Interviewer: How does a nanobody grip a sheet where greasy side chains lie among charged ones and flanking loops expose polar backbone? That is the problem posed by small ribosomal subunit protein bS6 from Clostridia.

The target: MDRKYEMVYILNPTLSDEELAAVTERIKTNVENTSATIDNVDDWGRKRLAYEIDDQKEGNYTVMSFSADAEAPKEIERLMKITDGVMRFLIVRQPA

The starting nanobody: EVQLVESGGGLVQAGGSLRLSCVASGIDIERSLMAWYRQPPGNERDWVATIPNNIVMYADSVKGRFTVSRDNAKNTLYLQMNSLEPEDTATYYCWDDFNEIWGQGTLVTVSS

Computed backbone of the complex, before any changes:
């Protein structure tokens, strides 16, 4: 039984356009490899951070909505932690 | 030491409003990913809203009724809850994702 999730992630703004595209694609591939279905990817673009992360005052924000079983978010969290260029992320479940 | 203390819960009639507060100490809420969760009686803790920067993400069931704000000078996160329904009855928790800390919770009861 699938649940609905949302993930906000913040990418390092010093990445080149090519690097941002590569990281974005890696994230999508990693999520899909957990049998999750990506429902929407909403690029919020460059935003001022509420605080500095890795000496950056800005970051590239993306909100991804996906549907998955209850075990996928744990694996996605593990993969996000080891993905270069990701400064911060949070996965939340959209309640039914 | 990081502590989050929620307050503002109580009994309210359906259609009413409440404002919850989460006062933080030991951290700057401006510098953390803060969130509100709720736990209905006998159920799991459900996500309500997250404020990753100046833009707020909401659970679908509360969009348009609930508003998150913060007062950085008071180091306080707020949840304004309007048009309350009996299904909103829960213990509401503040969450600091950076330190992985929960508050103690504040009970909101919405009666018909």
């Amino acid at each position: 039984m699938d649940r609905k999730y949302e993930m906000v992630y913040i990418l390092n703004p010093t990445l080149s356009d090519e690097e941002l595209a590569a990281v974005t694609e890696r994230i999508k591939t990693n999520v899909e490899n957990t049998s999750a279905t990506i429902d929407n990817v909403d690029d919020w673009g460059r935003k001022r951070l509420a605080y500095e992360i890795d000496d950056q005052k800005e970051g590239n924000y993306t909100v991804m909505s996906f549907s998955a079983d209850a075990e996928a978010p744990k694996e996605i969290e593990r993969l996000m932690k080891i993905t270069d260029g990701v400064m911060r992320f949070l996965i939340v479940r959209q309640p039914a | 030491e990081v502590q989050l203390v929620e307050s503002g819960g109580g009994l309210v009639q359906a259609g009413g409003s409440l404002r919850l507060s989460c006062v933080a100490s030991g951290i700057d809420i401006e510098r953390s990913l803060m969130a509100w969760y709720r736990q209905p009686p006998g159920n799991e803790r459900d996500w309500v809203a997250t404020i990753p920067n100046n833009i707020v993400m909401y659970a679908d069931s509360v969009k348009g009724r609930f508003t998150v704000s913060r007062d950085n000078a008071k180091n306080t996160l707020y949840l304004q809850m309007n048009s309350l329904e009996p299904e909103d009855t829960a213990t509401y928790y503040c969450w600091d994702d950076f330190n992985e800390i929960w508050g103690q919770g504040t009970l909101v009861t919405v009666s018909s």

Designer: Both structures and binding effects here are computed, with nothing measured. Numbering runs sequentially along each chain, without an antibody scheme. Swaps are always in the binder, and each variant is built on and compared with the best design so far.

Interviewer: Would isoleucine in place of Pro52, with glutamate in place of Asp97, mature affinity?

Designer: No, predicted affinity erodes. Pro52 in CDR2 rests on the target's Val8, and Asp97 in CDR3 on its Leu90. The variant has no reliable pose, so contacts cannot explain the loss.

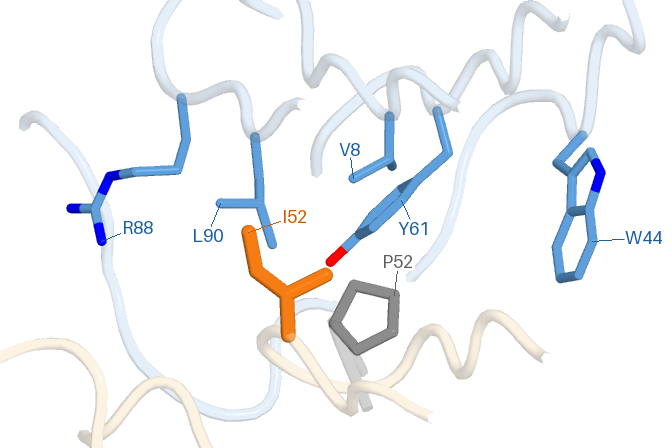
Isoleucine in place of Pro52 near Val8 and Leu90, with the old side chain gray, the new orange and target residues blue. In every panel, a dashed line is a polar contact in that particular model; the description keeps to bonds found in a majority of the models.

Interviewer: Briefly: valine in place of Leu33, serine in place of Pro52, tryptophan in place of Tyr58 and methionine in place of Phe98?

Designer: They greatly impair predicted binding, and placement becomes uncertain. Leu33 in CDR1 lies against the target's Arg88 and Leu90, while Tyr58 and Phe98 touch little. Smaller residues at 33 and 52 may leave gaps.

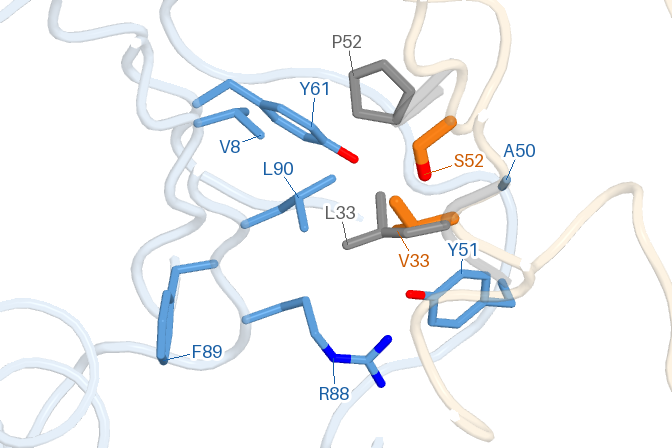
Valine in place of Leu33 and serine in place of Pro52, overlaid on the earlier pose near target Val8, Arg88 and Leu90.

Interviewer: Does tyrosine in place of Thr50, with glutamate in place of Phe98, hold on more tightly?

Designer: Seemingly not; the modelled grip loosens. Thr50 in CDR2 meets the target's Leu90, where a ring might be too bulky, but no dependable pose confirms that.

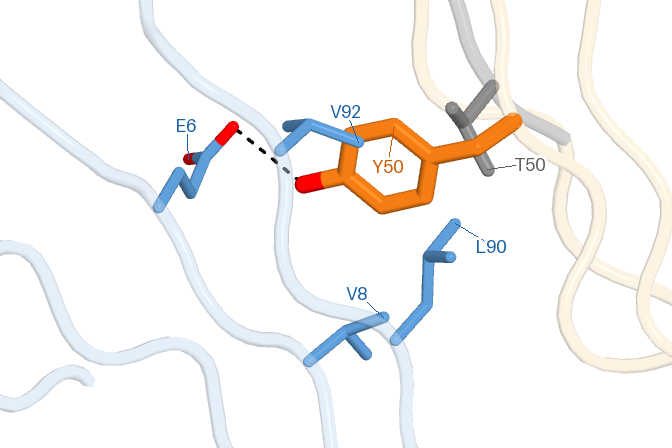
Tyrosine in place of Thr50 near target Val8, Leu90 and Val92.

Interviewer: If isoleucine in place of Leu33 and methionine in place of Ile55 were the only differences, would binding stay the same?

Designer: No, it is predicted to fall sharply. Ile55 in CDR2 leans on the target's Trp44 and Lys47. Both swaps stay hydrophobic, and with docking unresolved, the cause is unclear.

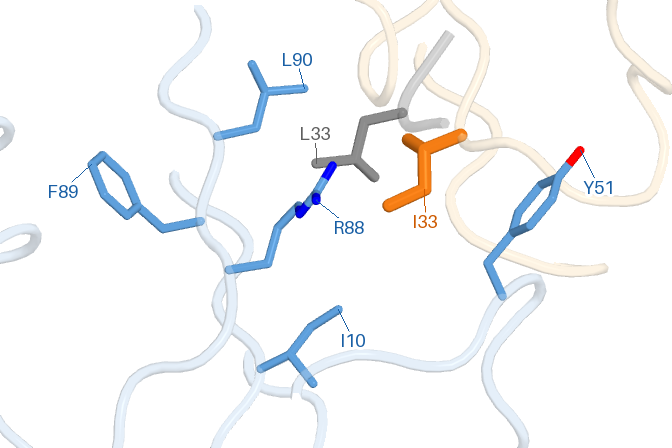
Isoleucine in place of Leu33 near target Arg88 and Leu90.

Interviewer: Would affinity mature with isoleucine in place of Arg31, aspartate in place of Leu33, valine in place of Ile55 and tyrosine in place of Met57?

Designer: No, predicted affinity drops steeply, without a trustworthy pose. All four original residues touch the target, including Arg31 at its Tyr51 and Met57 at its Val8, Trp44 and Val63. Charge beside the target's Leu90 could be costly, though no swap is isolated.

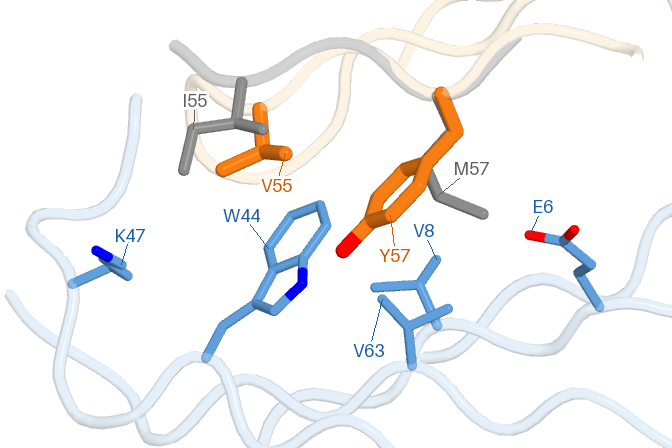
Tyrosine in place of Met57 and valine in place of Ile55, overlaid on the earlier pose near target Val8, Trp44 and Lys47.

Interviewer: What about aspartate in place of Arg31 and asparagine in place of Ser32?

Designer: They impair predicted binding. Both CDR1 positions start beside the target's Tyr51, Ser32 only grazing it. Aspartate offers less packing surface than arginine, but the variant's position is too uncertain to tell.

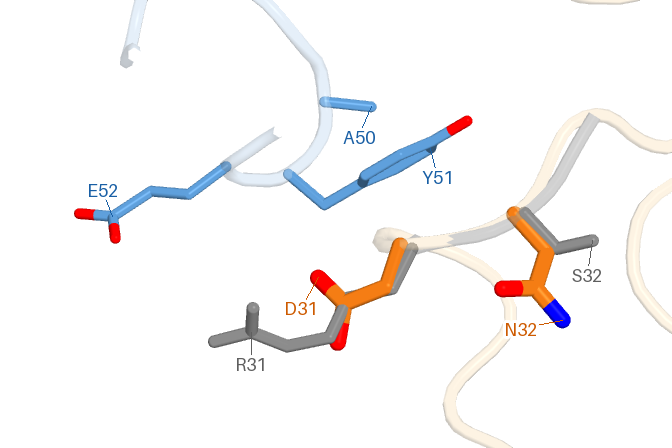
Aspartate in place of Arg31 and asparagine in place of Ser32, overlaid on the earlier pose near target Tyr51 and Glu52.

Interviewer: Is the hold tighter with lysine in place of Arg31, isoleucine in place of Thr50, phenylalanine in place of Ile55 and tyrosine in place of Phe98?

Designer: Seemingly not; the modelled hold is much looser. Added bulk at 50 and 55 might crowd the target's Leu90 and Trp44, though no credible pose emerges.

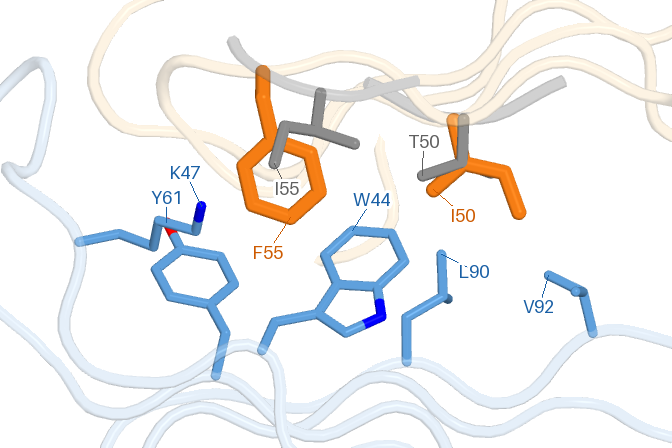
Phenylalanine in place of Ile55 and isoleucine in place of Thr50 near target Trp44, Lys47 and Leu90.

Interviewer: Would binding stay the same with methionine in place of Arg31 and glutamate in place of Phe98?

Designer: Yes, roughly, in the prediction. Met31 still packs against the target's Tyr51 and adds a backbone hydrogen bond to it. Glu98 merely brushes the target's Arg88, and Asp97 leaves its Leu90. The starting design remains the base.

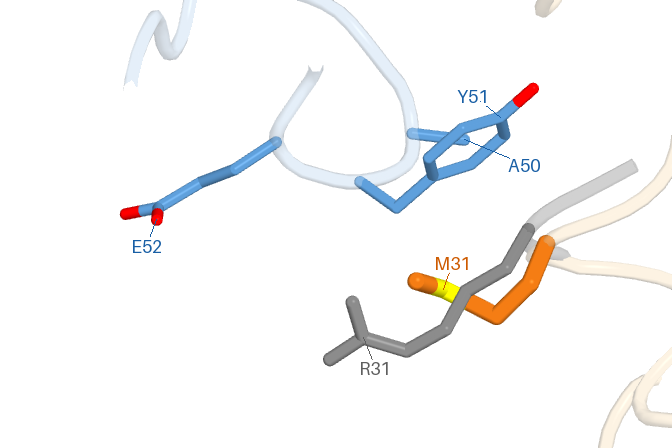
Methionine in place of Arg31 near target Ala50 and Tyr51.

Interviewer: Would aspartate in place of Ser32, isoleucine in place of Leu33, isoleucine in place of Pro52 and aspartate in place of Phe98 mature affinity?

Designer: Yes, predicted affinity rises greatly, and all four carry forward. Asp98 forms a salt bridge with the target's Arg88, where phenylalanine had no lasting contact, and Asp32 grazes that arginine. The isoleucines keep their predecessors' partners. In CDR2, Asn53 leaves the target's Tyr61, and Asn53 and Asn54 hydrogen-bond to the backbone of its Tyr51 and Arg48, respectively. Each isoleucine appeared earlier in a weaker variant, so context seems to matter.

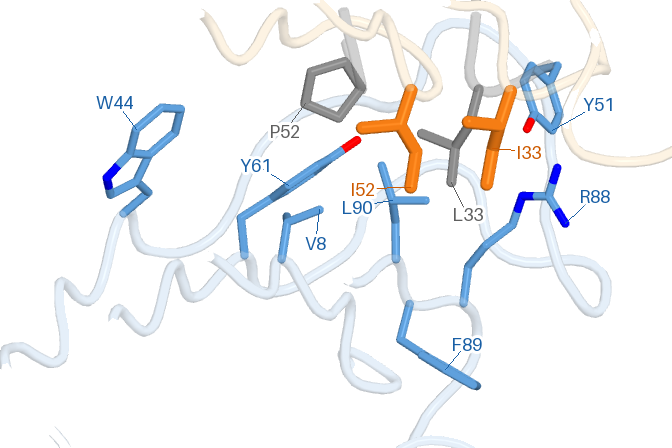
Isoleucine in place of both Pro52 and Leu33 near target Val8, Arg88 and Leu90.

Interviewer: Briefly: leucine in place of Ile52 and leucine in place of Asn53?

Designer: They badly impair predicted binding. Leu52 keeps the target's Val8 and reaches its Arg88. Leu53 still touches the target's Ala50 and Tyr51 but cannot replace asparagine's hydrogen bonds to their backbone, a likely cost.

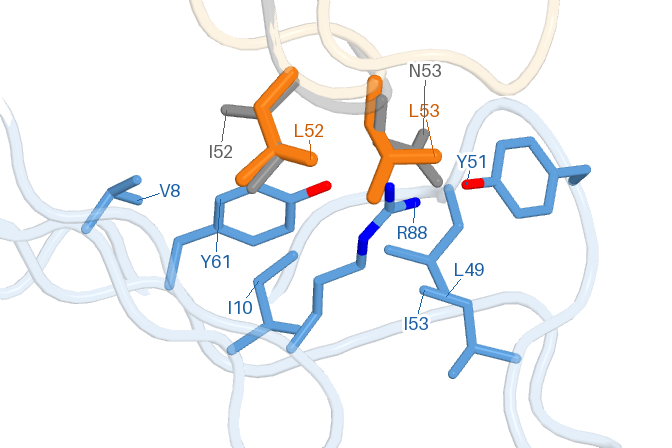
Leucine in place of both Asn53 and Ile52 near target Val8, Tyr51 and Arg88.

Interviewer: Does aspartate in place of Asn53, with phenylalanine in place of Asn54, grip more tightly?

Designer: Seemingly not; the computed grip weakens. Asp53 loses the target loop and only skims its Tyr61. Phe54 packs against the target's Lys47 and Tyr61, giving up hydrogen bonds to Tyr61 and the Arg48 backbone. The ring apparently cannot make up for those polar links.

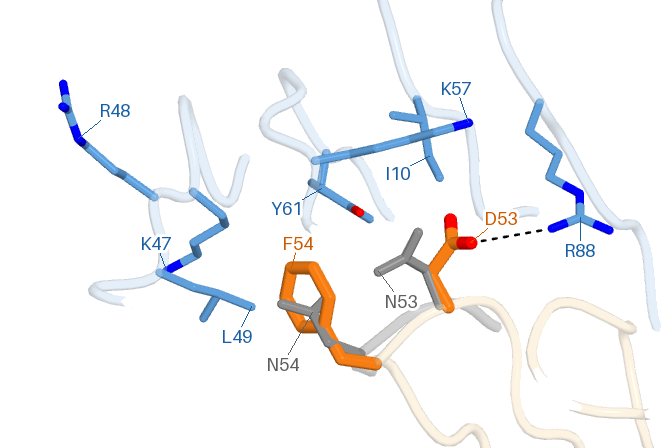
Aspartate in place of Asn53 and phenylalanine in place of Asn54 near target Lys47, Arg48 and Tyr61.

Interviewer: Would binding be unchanged with proline in place of Ile52 and phenylalanine in place of Asp98?

Designer: No, it is expected to decrease greatly. Pro52 still meets the target's Val8, but Phe98 cannot form the salt bridge to its Arg88. Asp32 and Ile33 alone therefore don't sustain the earlier gain, which needs one or both replaced residues.

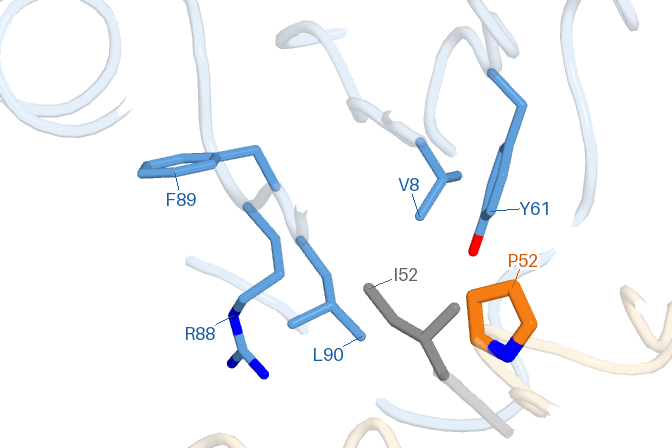
Proline in place of Ile52 near target Val8 and Leu90.

Interviewer: Would methionine in place of Ile55 and arginine in place of Met57 mature affinity?

Designer: Yes, predicted affinity improves, and both are kept. Met55 adds the target's Val63 to existing contacts with Val8, Trp44 and Tyr61. Where Met57 only touched the target's Glu6, Arg57 forms a salt bridge while packing against Val8 and Val63, plausibly suiting a spot both acidic and greasy. In the framework, Glu44 pairs with the target's Arg93, and Asp60 no longer crowds its like-charged Glu6.

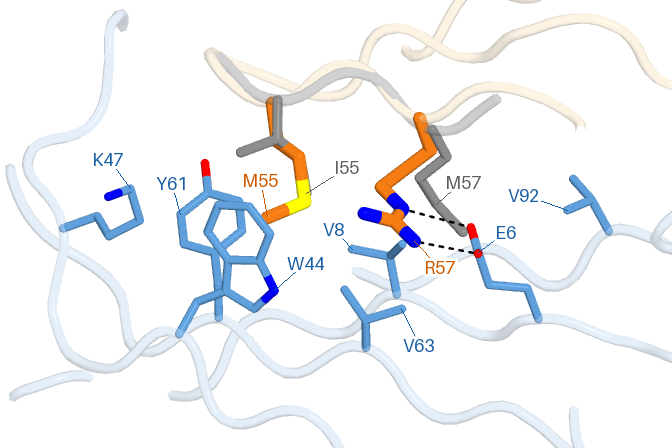
Methionine in place of Ile55 and arginine in place of Met57 near target Glu6, Trp44 and Val63.

Interviewer: And binding with aspartate in place of Asn53 and valine in place of Met55?

Designer: It is predicted to suffer. Asp53 keeps the hydrogen bond to the target's Ala50 backbone and gains one to Tyr61, but loses Tyr51. The shorter Val55 misses the target's Val8 and Val63, and Asp60 lets go of its Gln94. Either swap could be responsible.

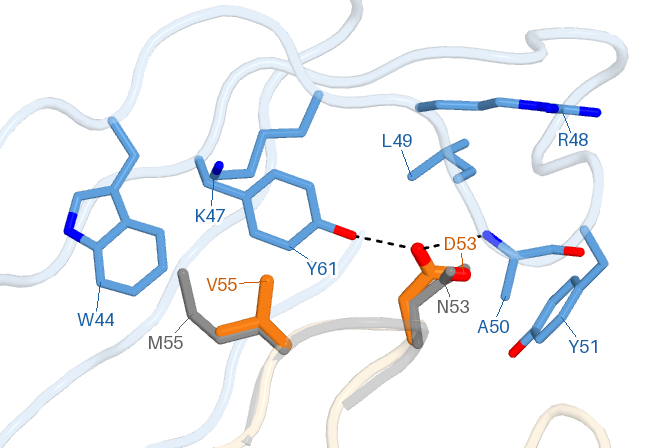
Aspartate in place of Asn53 and valine in place of Met55 near target Trp44, Ala50 and Tyr61.

Interviewer: Is the grip tighter with aspartate in place of Asn53, serine in place of Met55, methionine in place of Arg57 and phenylalanine in place of Asp98?

Designer: Seemingly not; the modelled grip is far looser. The salt bridges to the target's Glu6 and Arg88 vanish, as do position 53's hydrogen bonds to the loop backbone. Of methionine's partners, little Ser55 retains only the target's Trp44.

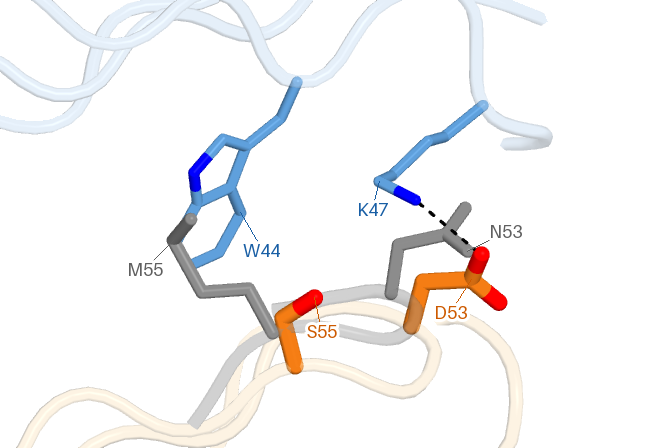
Aspartate in place of Asn53 and serine in place of Met55 near target Trp44 and Lys47, with the old binder overlaid on the new pose.

Interviewer: Would binding hold steady with leucine in place of Ile52, proline in place of Asn53, glycine in place of Ala59 and asparagine in place of Asp98?

Designer: No, it falls steeply in the prediction. Leu52 keeps its packing, but Pro53 loses the loop hydrogen bonds and Gly59 loses the target's Pro95. Asn98 hydrogen-bonds to the target's Arg88 without pairing charges. These losses probably add up.

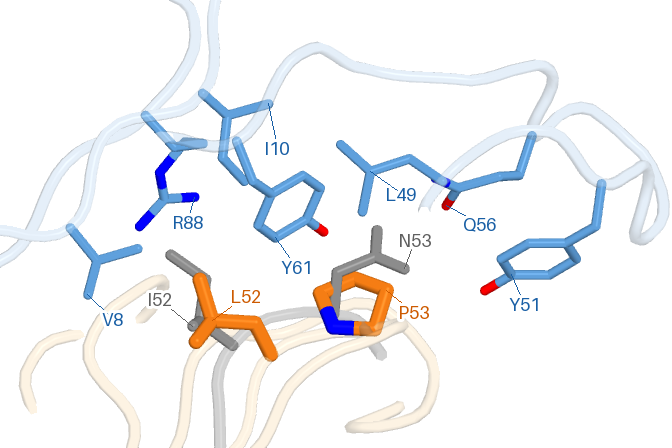
Proline in place of Asn53 and leucine in place of Ile52 near target Val8, Tyr51 and Tyr61.

Interviewer: Would leucine in place of Val56 and glutamate in place of Asp97 mature affinity?

Designer: Yes, predicted affinity rises, and both carry forward. The longer Glu97 packs against the target's Leu90, which aspartate by now only brushes, and Arg31 gains a backbone hydrogen bond to its Arg88. Position 56 makes no lasting contact either way, so any role is probably indirect. Glu97 also appeared in the weaker first variant, so its value may depend on its neighbours.

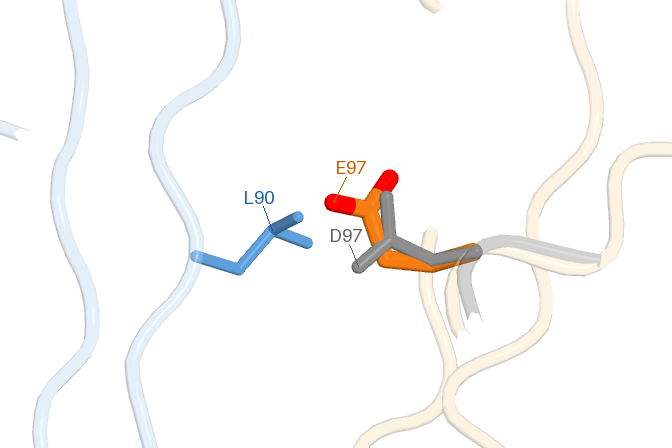
Glutamate in place of Asp97 beside target Leu90.

Interviewer: Briefly: methionine in place of Thr50 and methionine in place of Asn53?

Designer: They impair predicted binding. Met50 extends from the target's Leu90 to its Val8 and Val92, and Met53 also packs more widely. But the hydrogen bonds to the target's Ala50 and Tyr51 backbone disappear, and Glu97 nears its Glu77. Extra packing apparently doesn't repay these costs.

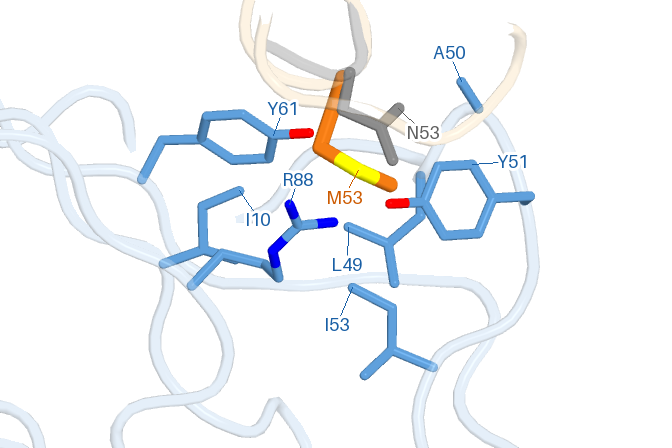
Methionine in place of Asn53 near target Ile10, Ala50 and Tyr51.

Interviewer: Which design comes out best overall?

Designer: The one carrying Asp32, Ile33, Ile52, Met55, Leu56, Arg57, Glu97 and Asp98. It has a confident modelled interface and is predicted to bind far better than the start.

Its sequence: EVQLVESGGGLVQAGGSLRLSCVASGIDIERDIMAWYRQPPGNERDWVATIINNMLRYADSVKGRFTVSRDNAKNTLYLQMNSLEPEDTATYYCWDEDNEIWGQGTLVTVSS

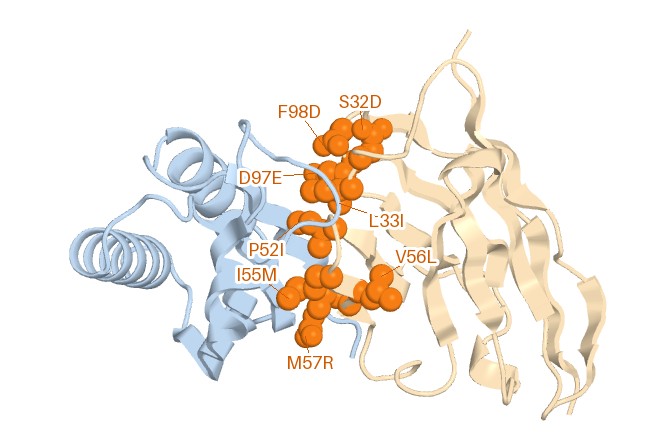
The final complex, with the target pale blue, the binder pale orange and changed side chains as orange spheres.

Interviewer: What does this target want from a binder?

Designer: The predictions favor a hydrophobic centre: Ile33, Ile52 and Met55 covering the target's Leu90, Val8, Ile10, Trp44 and Val63, with compact Thr50 and long Glu97 also against Leu90. Around it they favor matched charges, Asp98 for the target's Arg88 and Arg57 for its Glu6, plus Asn53 and Asn54 to hydrogen-bond with its loop backbone. Framework Glu44, Asp46, Trp47 and Asp60 hold the target's Arg3 and its stretch from Val92 to Pro95.

They disfavor replacing Asn53, shortening Met55, enlarging Thr50 or removing the charge at 98. Since swaps always came in groups, these preferences are inferred, and they are best supported in combination.